# Designing a minibinder against a Deinococcus multiubiquitin domain protein

The target is a multiubiquitin domain-containing protein from Deinococcus, possibly just one domain of it. The site takes in a short helix, the loop after it, and a neighbouring strand with its flanking loops. The binder is a helical protein of 73 residues.

Target sequence: MEHGTERKGGPKTFKILVDTHPFELPQANVTGAHIKLVAGVNATYGLMLEGHGQAADQAINDDETVDLSLPGREHFYTVPPATFGGGC

Starting binder: SSSELSVEEMEALLEDPEMRAAVERTMEERAEKNPAAREMLRIFMEGGLSDFSPEQLEIMVSLVYNILREMSQ

Predicted complex (target, then binder):
């Protein structure tokens, strides 16, 4: 229990990679927009969370919250809008 | 929700001119590519940290942590 999953009290920051560059975020729950701003990525680029093992990569919307305290939430990459494909 | 820098703590860090310059440079770089960063830069230069929304403060704390790491290199 211990709420268990871990708390912010464990690590003071959460370490992530965005396009192979390391960043530290002091919040467990951050939005895609938060990640992109901190990493210096063009706001029009899409943010992807890299899957582990055979899991598929996951697109993260700007207003979507990511829980960085969960395992497997450390590796992100960005894609230009033309590659994003989205919308239709 | 816990051990983030307070507004008072960030203001104390920004009294150091090297730290303030690094923050301004980083925000200017982000503002070129990100409208939210441009708005944060405007607020930072015209008012100060007390005018930031809670979300903007969280983002600023994140930026400061990464700036401190870079300056230690």
């Amino acid at each position: 229990m211990e709420h268990g999953t871990e708390r912010k009290g464990g690590p003071k920051t959460f370490k992530i990679l965005v396009d192979t560059h390391p960043f530290e975020l002091p919040q467990a729950n951050v939005t895609g927009a938060h990640i992109k701003l901190v990493a210096g990525v063009n706001a029009t680029y899409g943010l992807m969370l890299e899957g582990h093992g055979q899991a598929a990569d996951q697109a993260i919307n700007d207003d979507e919250t990511v829980d960085l305290s969960l395992p497997g939430r450390e590796h992100f990459y960005t894609v230009p809008p033309a590659t994003f494909g989205g919308g239709c | 929700s816990s051990s983030e820098l307070s507004v008072e703590e960030m203001e104390a860090l920004l009294e150091d001119p090297e730290m303030r310059a690094a923050v301004e440079r980083t925000m200017e770089e982000r503002a070129e590519k990100n409208p939210a960063a441009r708005e944060m830069l405007r607020i930072f230069m015209e008012g100060g940290l007390s005018d930031f929304s809670p979300e903007q403060l969280e983002i600023m704390v994140s930026l400061v942590y990464n700036i401190l790491r870079e300056m230690s290199q």

All structures and binding effects here are computed rather than measured, and they may be mistaken. Each variant is built on the best design so far, the incumbent, and compared with it.

At the outset, the binder's helix 4 runs across target F23–Q27 and the target helix at H34, L37 and V38. The binder's helices 2 and 3 meet target L37 and the G40–A43 loop.

## Helix 2 and the target loop

The R30M/K33I variant, set against the incumbent, is predicted to be a much weaker binder. Binder R30 hydrogen-bonds to the backbone of target L37 and V38, where a helix end exposes carbonyls that suit arginine. Methionine cannot make those bonds and only rests against target G40. Meanwhile, I33 shifts toward target G40 and V41, giving up the lysine's packing on N42 and its backbone bond to A43. Either replacement could be responsible.

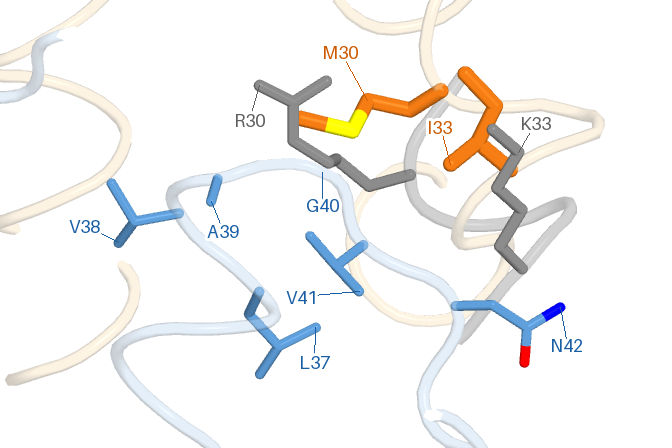
Binder replacements K33I and R30M beside target L37–N42, with old side chains in gray, new ones in orange and target residues in blue. Only one of the repeated predictions is pictured each time, with dashes for its possible hydrogen bonds; the text goes by what most predictions agree on, which may be fewer bonds.

Predicted affinity following K33V/N66Q/R69K turns out essentially unchanged. Binder V33 keeps both the packing on target N42 and the backbone bond to A43, so the lysine's charge seems dispensable. Q66 reproduces the asparagine's contacts with target F23 and the E24 backbone. K69 trades a hydrogen bond to the target P22 backbone for a salt bridge with E24. The starting design remains the incumbent.

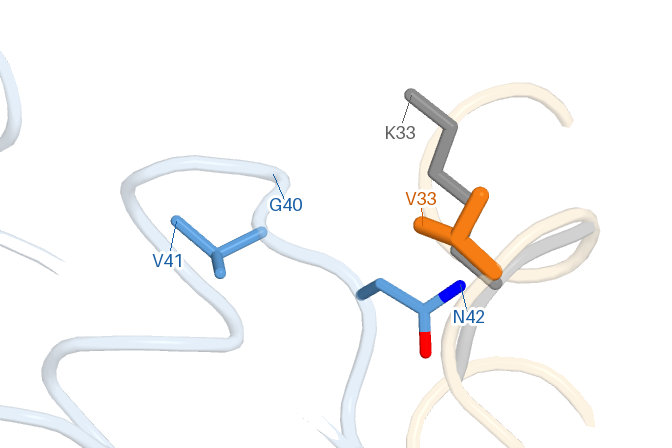
Binder K33V next to target G40, V41 and N42.

## Helix 4 and its neighbours

The S3G/V61R variant is expected to bind about as well as the incumbent. Binder S3 only grazes target K12, so glycine has little to lose. R61 lies against target P26 as the valine does, which an arginine's long hydrocarbon stem allows.

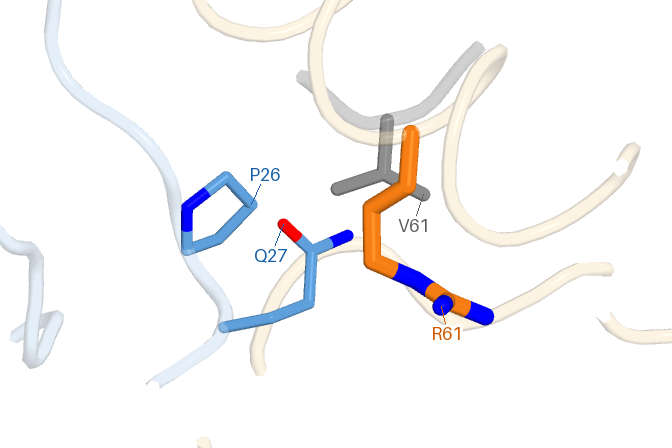
Binder V61R near target P26 and Q27.

Variant P35E/I59Q/S62M is predicted to be strongly affinity-lowering. It has no reliable modelled pose, so only the old contacts offer clues. Binder I59 packs against target H34 and L37, while the small S62 hydrogen-bonds to Q27 and H34. Glutamine plausibly spoils a hydrophobic contact, and methionine may crowd a tight polar spot. Binder P35 hardly reaches the target, though replacing a proline could alter the start of helix 3.

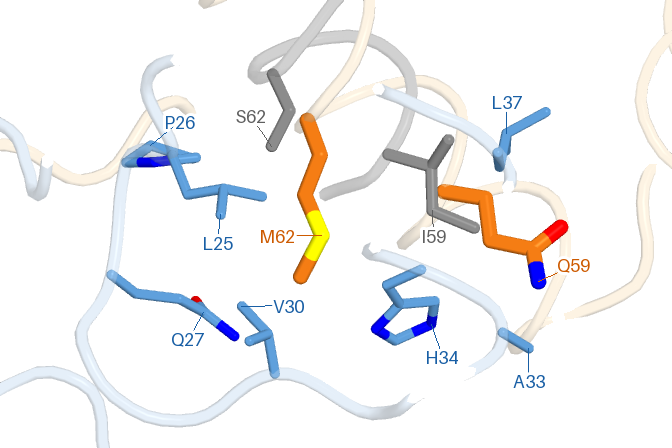
Binder S62M and I59Q among target residues including Q27, H34 and L37.

E58N/Y65F yields a binder expected to grip the target just as firmly as the incumbent. Binder position 58 bonds to target Q27 through its backbone, so asparagine keeps that link despite losing the side-chain packing. F65 stays on target T13 and exchanges P26 for E24, suggesting that the ring matters more than the hydroxyl.

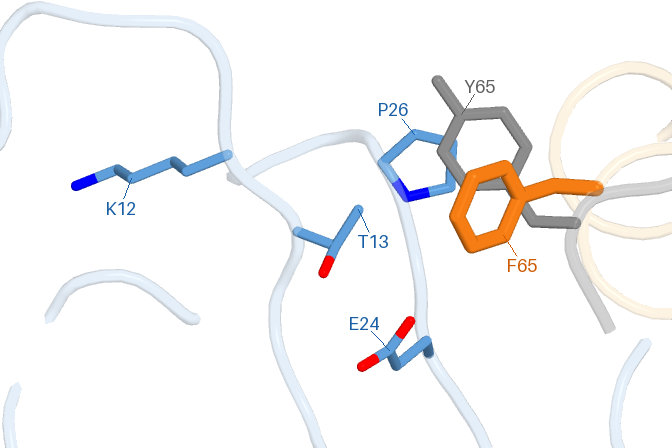
Binder Y65F with target K12, T13, E24 and P26.

The A37L/E58Y variant is predicted to leave this binder far less able to bind. The contacts do not explain this: the new binder leucine still meets target L37, and Y58 keeps both the backbone bond and the packing at target Q27. Extra bulk where an alanine sits against the target is one possibility, but the tyrosine cannot be ruled out.

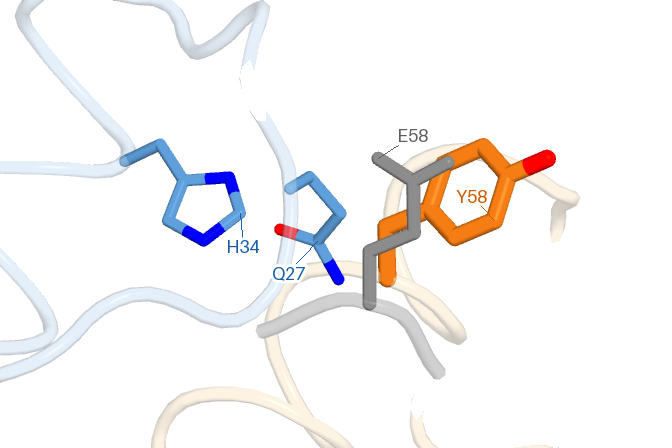
Binder E58Y beside target Q27 and H34.

Set against the incumbent, S2D/E4D/E58N is modelled as an equivalent binder. Binder position 2 has no lasting target contact as either residue. The shorter D4 largely withdraws from target Q27, and N58 again preserves the backbone bond. Neither glutamate's packing on Q27 appears essential.

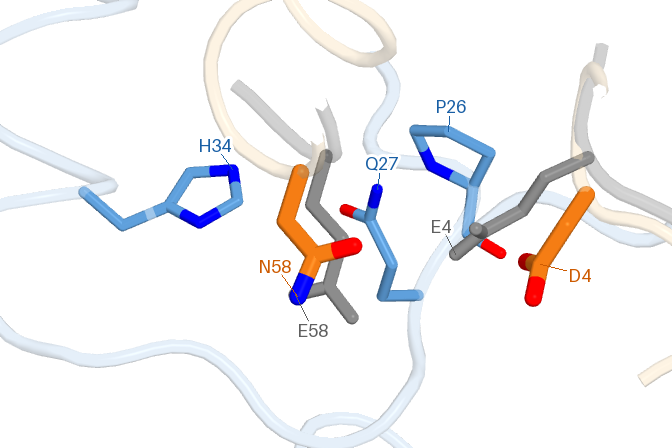
Binder E58N and E4D around target P26, Q27 and H34.

After S2D/R69F, computed affinity stays about the same. Binder D2 again remains clear of the target. F69 lies on target E24 but cannot make the arginine's hydrogen bond to the P22 backbone. Even next to an acid, this position seems not to need a positive charge.

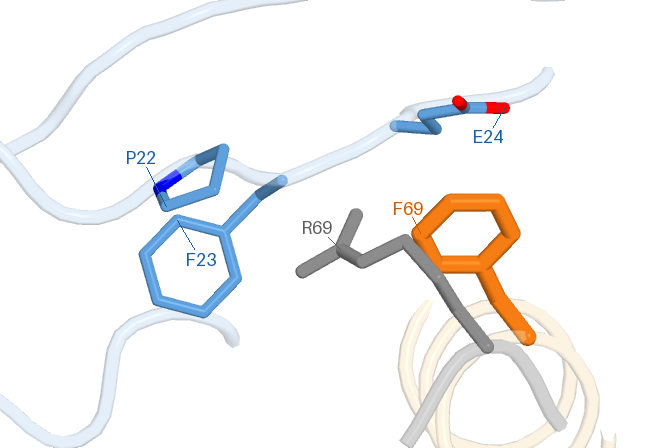
Binder R69F beside target P22, F23 and E24.

The E55Y/E58H variant is predicted to bind about as avidly as the incumbent. Binder E55 only brushes target T31, whereas Y55 packs against it and forms a hydrogen bond. H58 retains the backbone bond to target Q27 without the glutamate's packing. Elsewhere, binder V61 leaves target P26 and binder R69 loses its bond to P22, so gains and losses may cancel.

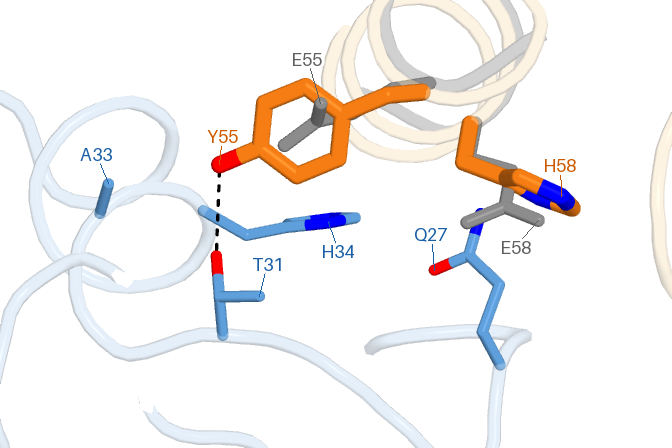
Binder E58H and E55Y with target Q27, T31, A33 and H34.

Variant K33V/E58Q/N66Q comes out as affinity-preserving in the model. Binder V33 again holds the target loop, and Q58 keeps the backbone bond to target Q27. Q66 maintains its contacts with target F23 and E24 and also reaches V38, while binder S62 loses touch with that valine. None of these replacements is carried forward.

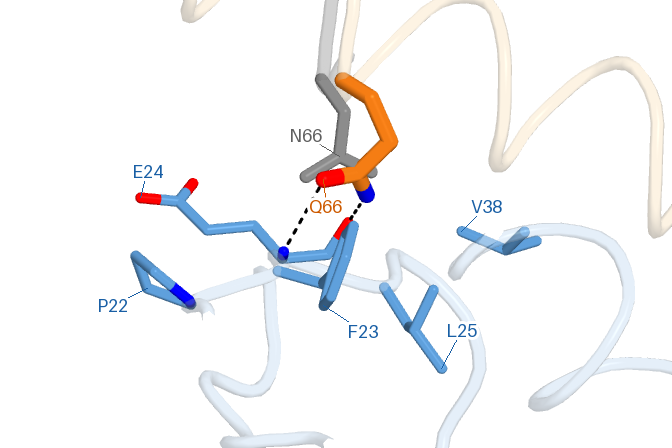
Binder N66Q near target P22–L25 and V38.

## Around the target helix and F23

R30K/S62R/R69H gives a binder predicted to grip the target much less firmly than the incumbent. No dependable pose emerges. Lysine at binder position 30 may not reproduce the arginine's bonds to the end of the target helix, and R62 puts a long, charged side chain where serine fits between target Q27 and H34. R69H is a less likely cause, since that position accepts lysine and phenylalanine.

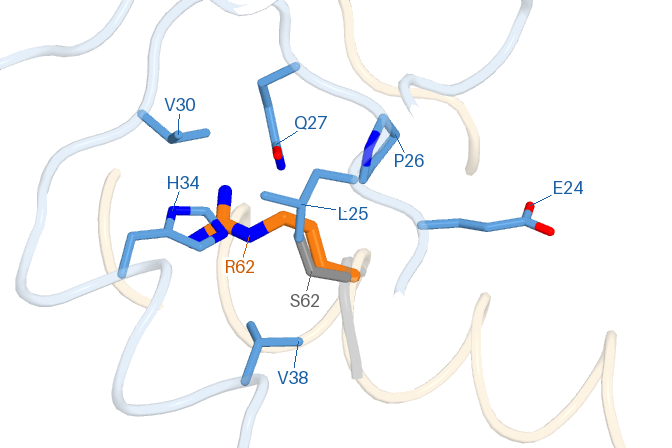
Binder S62R, laid onto the incumbent's pose, among target residues including Q27, H34 and V38.

With A36I/A37Y/N66A, the binder is expected to be far less able to bind, and its placement is uncertain. Both original binder alanines lie by target L37, with A36 only just in reach, so larger residues could push helix 3 away. This would fit the earlier A37L result. However, A66 also removes most of the side chain that meets target F23, and the effects cannot be separated.

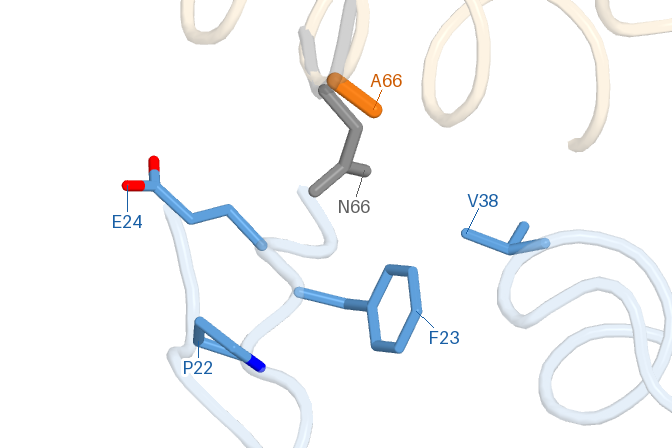
Binder N66A, laid onto the incumbent's pose, with target P22, F23, E24 and V38.

The S2Y/V61R/N66M variant, set against the incumbent, is a stronger binder in the prediction. Binder M66 gives up the hydrogen bond to the target E24 backbone but stays on F23, and a flexible, nonpolar side chain suits an aromatic ring. Y2 makes no persistent target contact, and R61 only skims target P26 and Q27. Since V61R is neutral in its earlier pairing, methionine is the most plausible contributor, though it is never tested alone. This variant becomes the incumbent, with all three replacements carried forward.

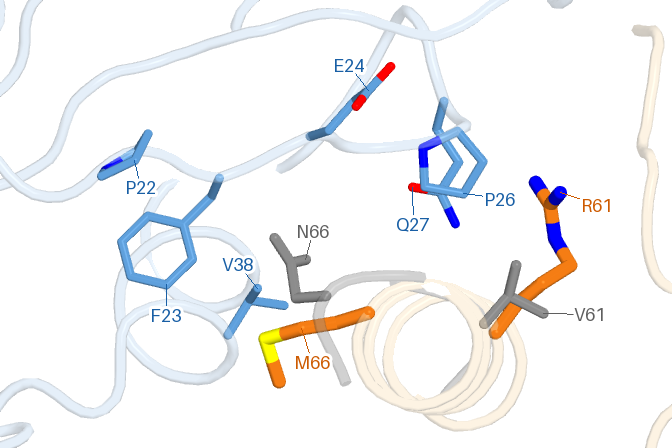
Binder N66M and V61R with target residues including F23, E24, P26, Q27 and V38.

## The target loop and Q27

Modelled affinity following K33I/Y65F turns out much lower. Binder F65 keeps the tyrosine's packing on target T13, E24 and P26. I33, however, loses the lysine's bonds to the backbone of target G40 and A43 and barely reaches the loop. As in the first variant, binder N34 switches from target A43 to V41, and binder A37 leaves target L37. That repeated shift points to K33I. Valine is tolerated here, so the trouble probably lies in isoleucine's particular shape, not in the lost charge.

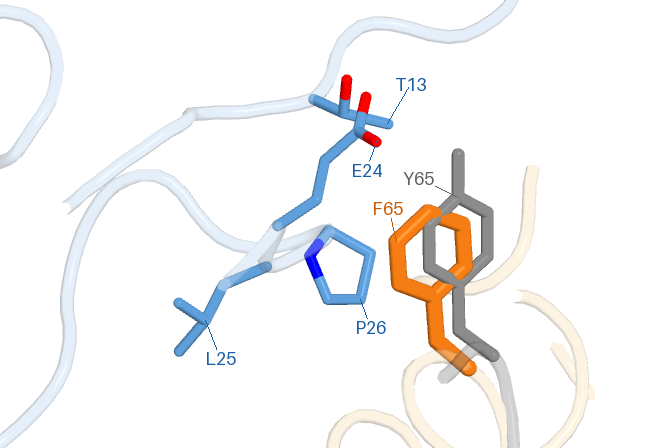
Binder Y65F against target T13, E24, L25 and P26.

The S3G/E58L variant is predicted to bind more avidly than the incumbent. Binder L58 keeps the backbone bond to target Q27 and replaces the glutamate's side-chain hydrogen bond with packing. Nearby, binder R61 now hydrogen-bonds to Q27 and the P26 backbone, and binder Y65 gains target P11. Removing the acid may free the arginine to face the target. G3 only brushes target G10 and P11, but its flexibility could also contribute. Both replacements join the incumbent.

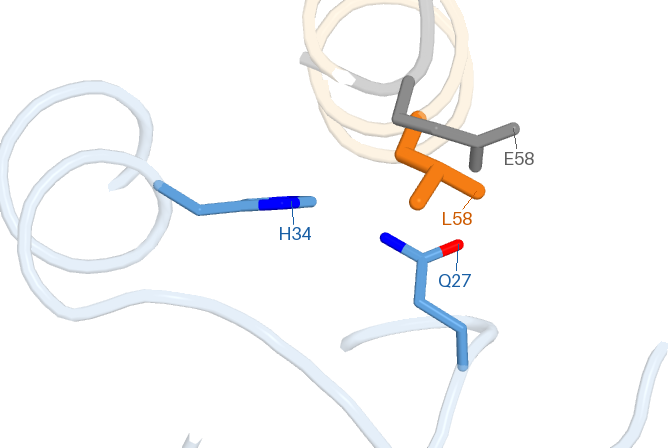
Binder E58L next to target Q27 and H34.

## The hydrophobic patch at target L37 and V38

Variant E55D/L63T is computed to be sharply affinity-lowering. Binder L63 covers target L37 and V38, whereas the smaller, more polar threonine hardly reaches V38. Binder R30 and M66 pick up contact with V38, evidently without compensating. D55 also loses the hydrogen bond that E55 makes to target T31 in the incumbent. The lost hydrophobic cover seems the likelier cause, although both may count.

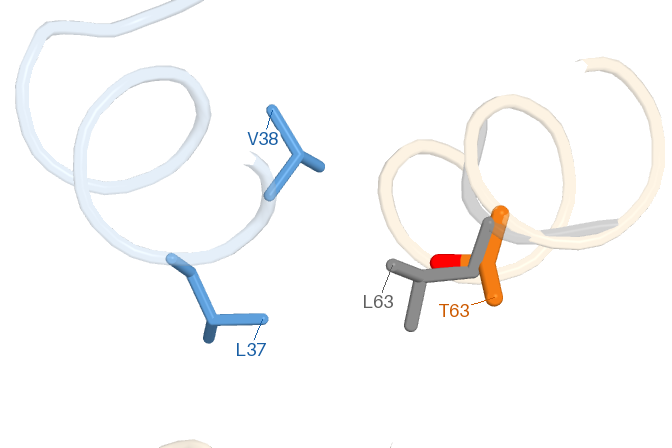
Binder L63T facing target L37 and V38.

R30E/I59Y yields a binder expected to hold the target far less firmly than the incumbent, with no credible pose. Glutamate at binder position 30 cannot donate the arginine's hydrogen bonds, and it would bring negative charge to the carbonyls of target L37 and V38. Tyrosine may be too large for the space binder I59 fills against target H34 and L37. Neither replacement is kept.

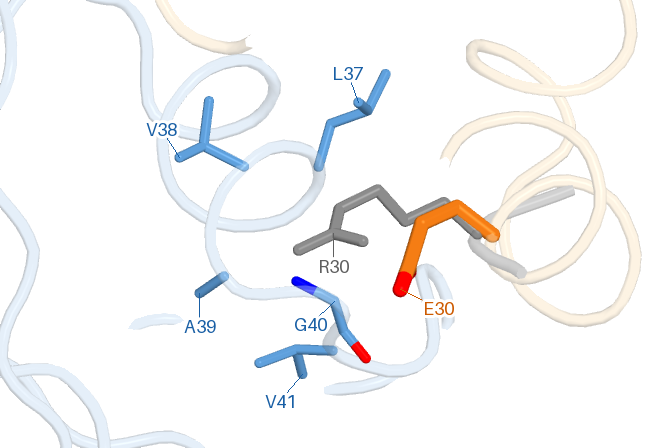
Binder R30E, laid onto the incumbent's pose, beside target L37–V41.

## The complete interface

The best design overall carries S2Y, S3G, E58L, V61R and N66M. It is predicted to bind far better than the starting design, with a confidently modelled interface.

Final binder: SYGELSVEEMEALLEDPEMRAAVERTMEERAEKNPAAREMLRIFMEGGLSDFSPEQLLIMRSLVYMILREMSQ

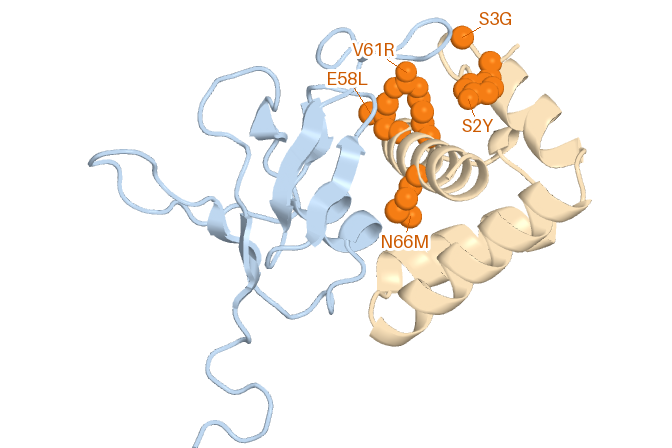
The whole final complex, with the target in pale blue, the binder in pale orange and side chains that differ from the start as orange spheres.

The predictions favor a binder centred on target H34, L37 and V38. They favor aliphatic side chains at binder positions 59 and 63, a small hydrogen-bonding serine at 62, alanine at 37, and arginine at 30 to cap the target helix. Every variant that alters one of these fares much worse, though always alongside other replacements. At binder position 33, lysine or valine preserves the backbone bond to target A43.

Along the target strand and the loop after it, the predictions favor methionine at binder position 66 against F23, an aromatic ring at 65, and leucine at 58 together with arginine at 61 around P26 and Q27. Binder position 69 and the N-terminus appear permissive, and glutamate or tyrosine at 55 can reach target T31.

The predictions argue against isoleucine at binder position 33, added bulk at 37 or 62, polar residues at 59 or 63, and giving up the arginine at 30.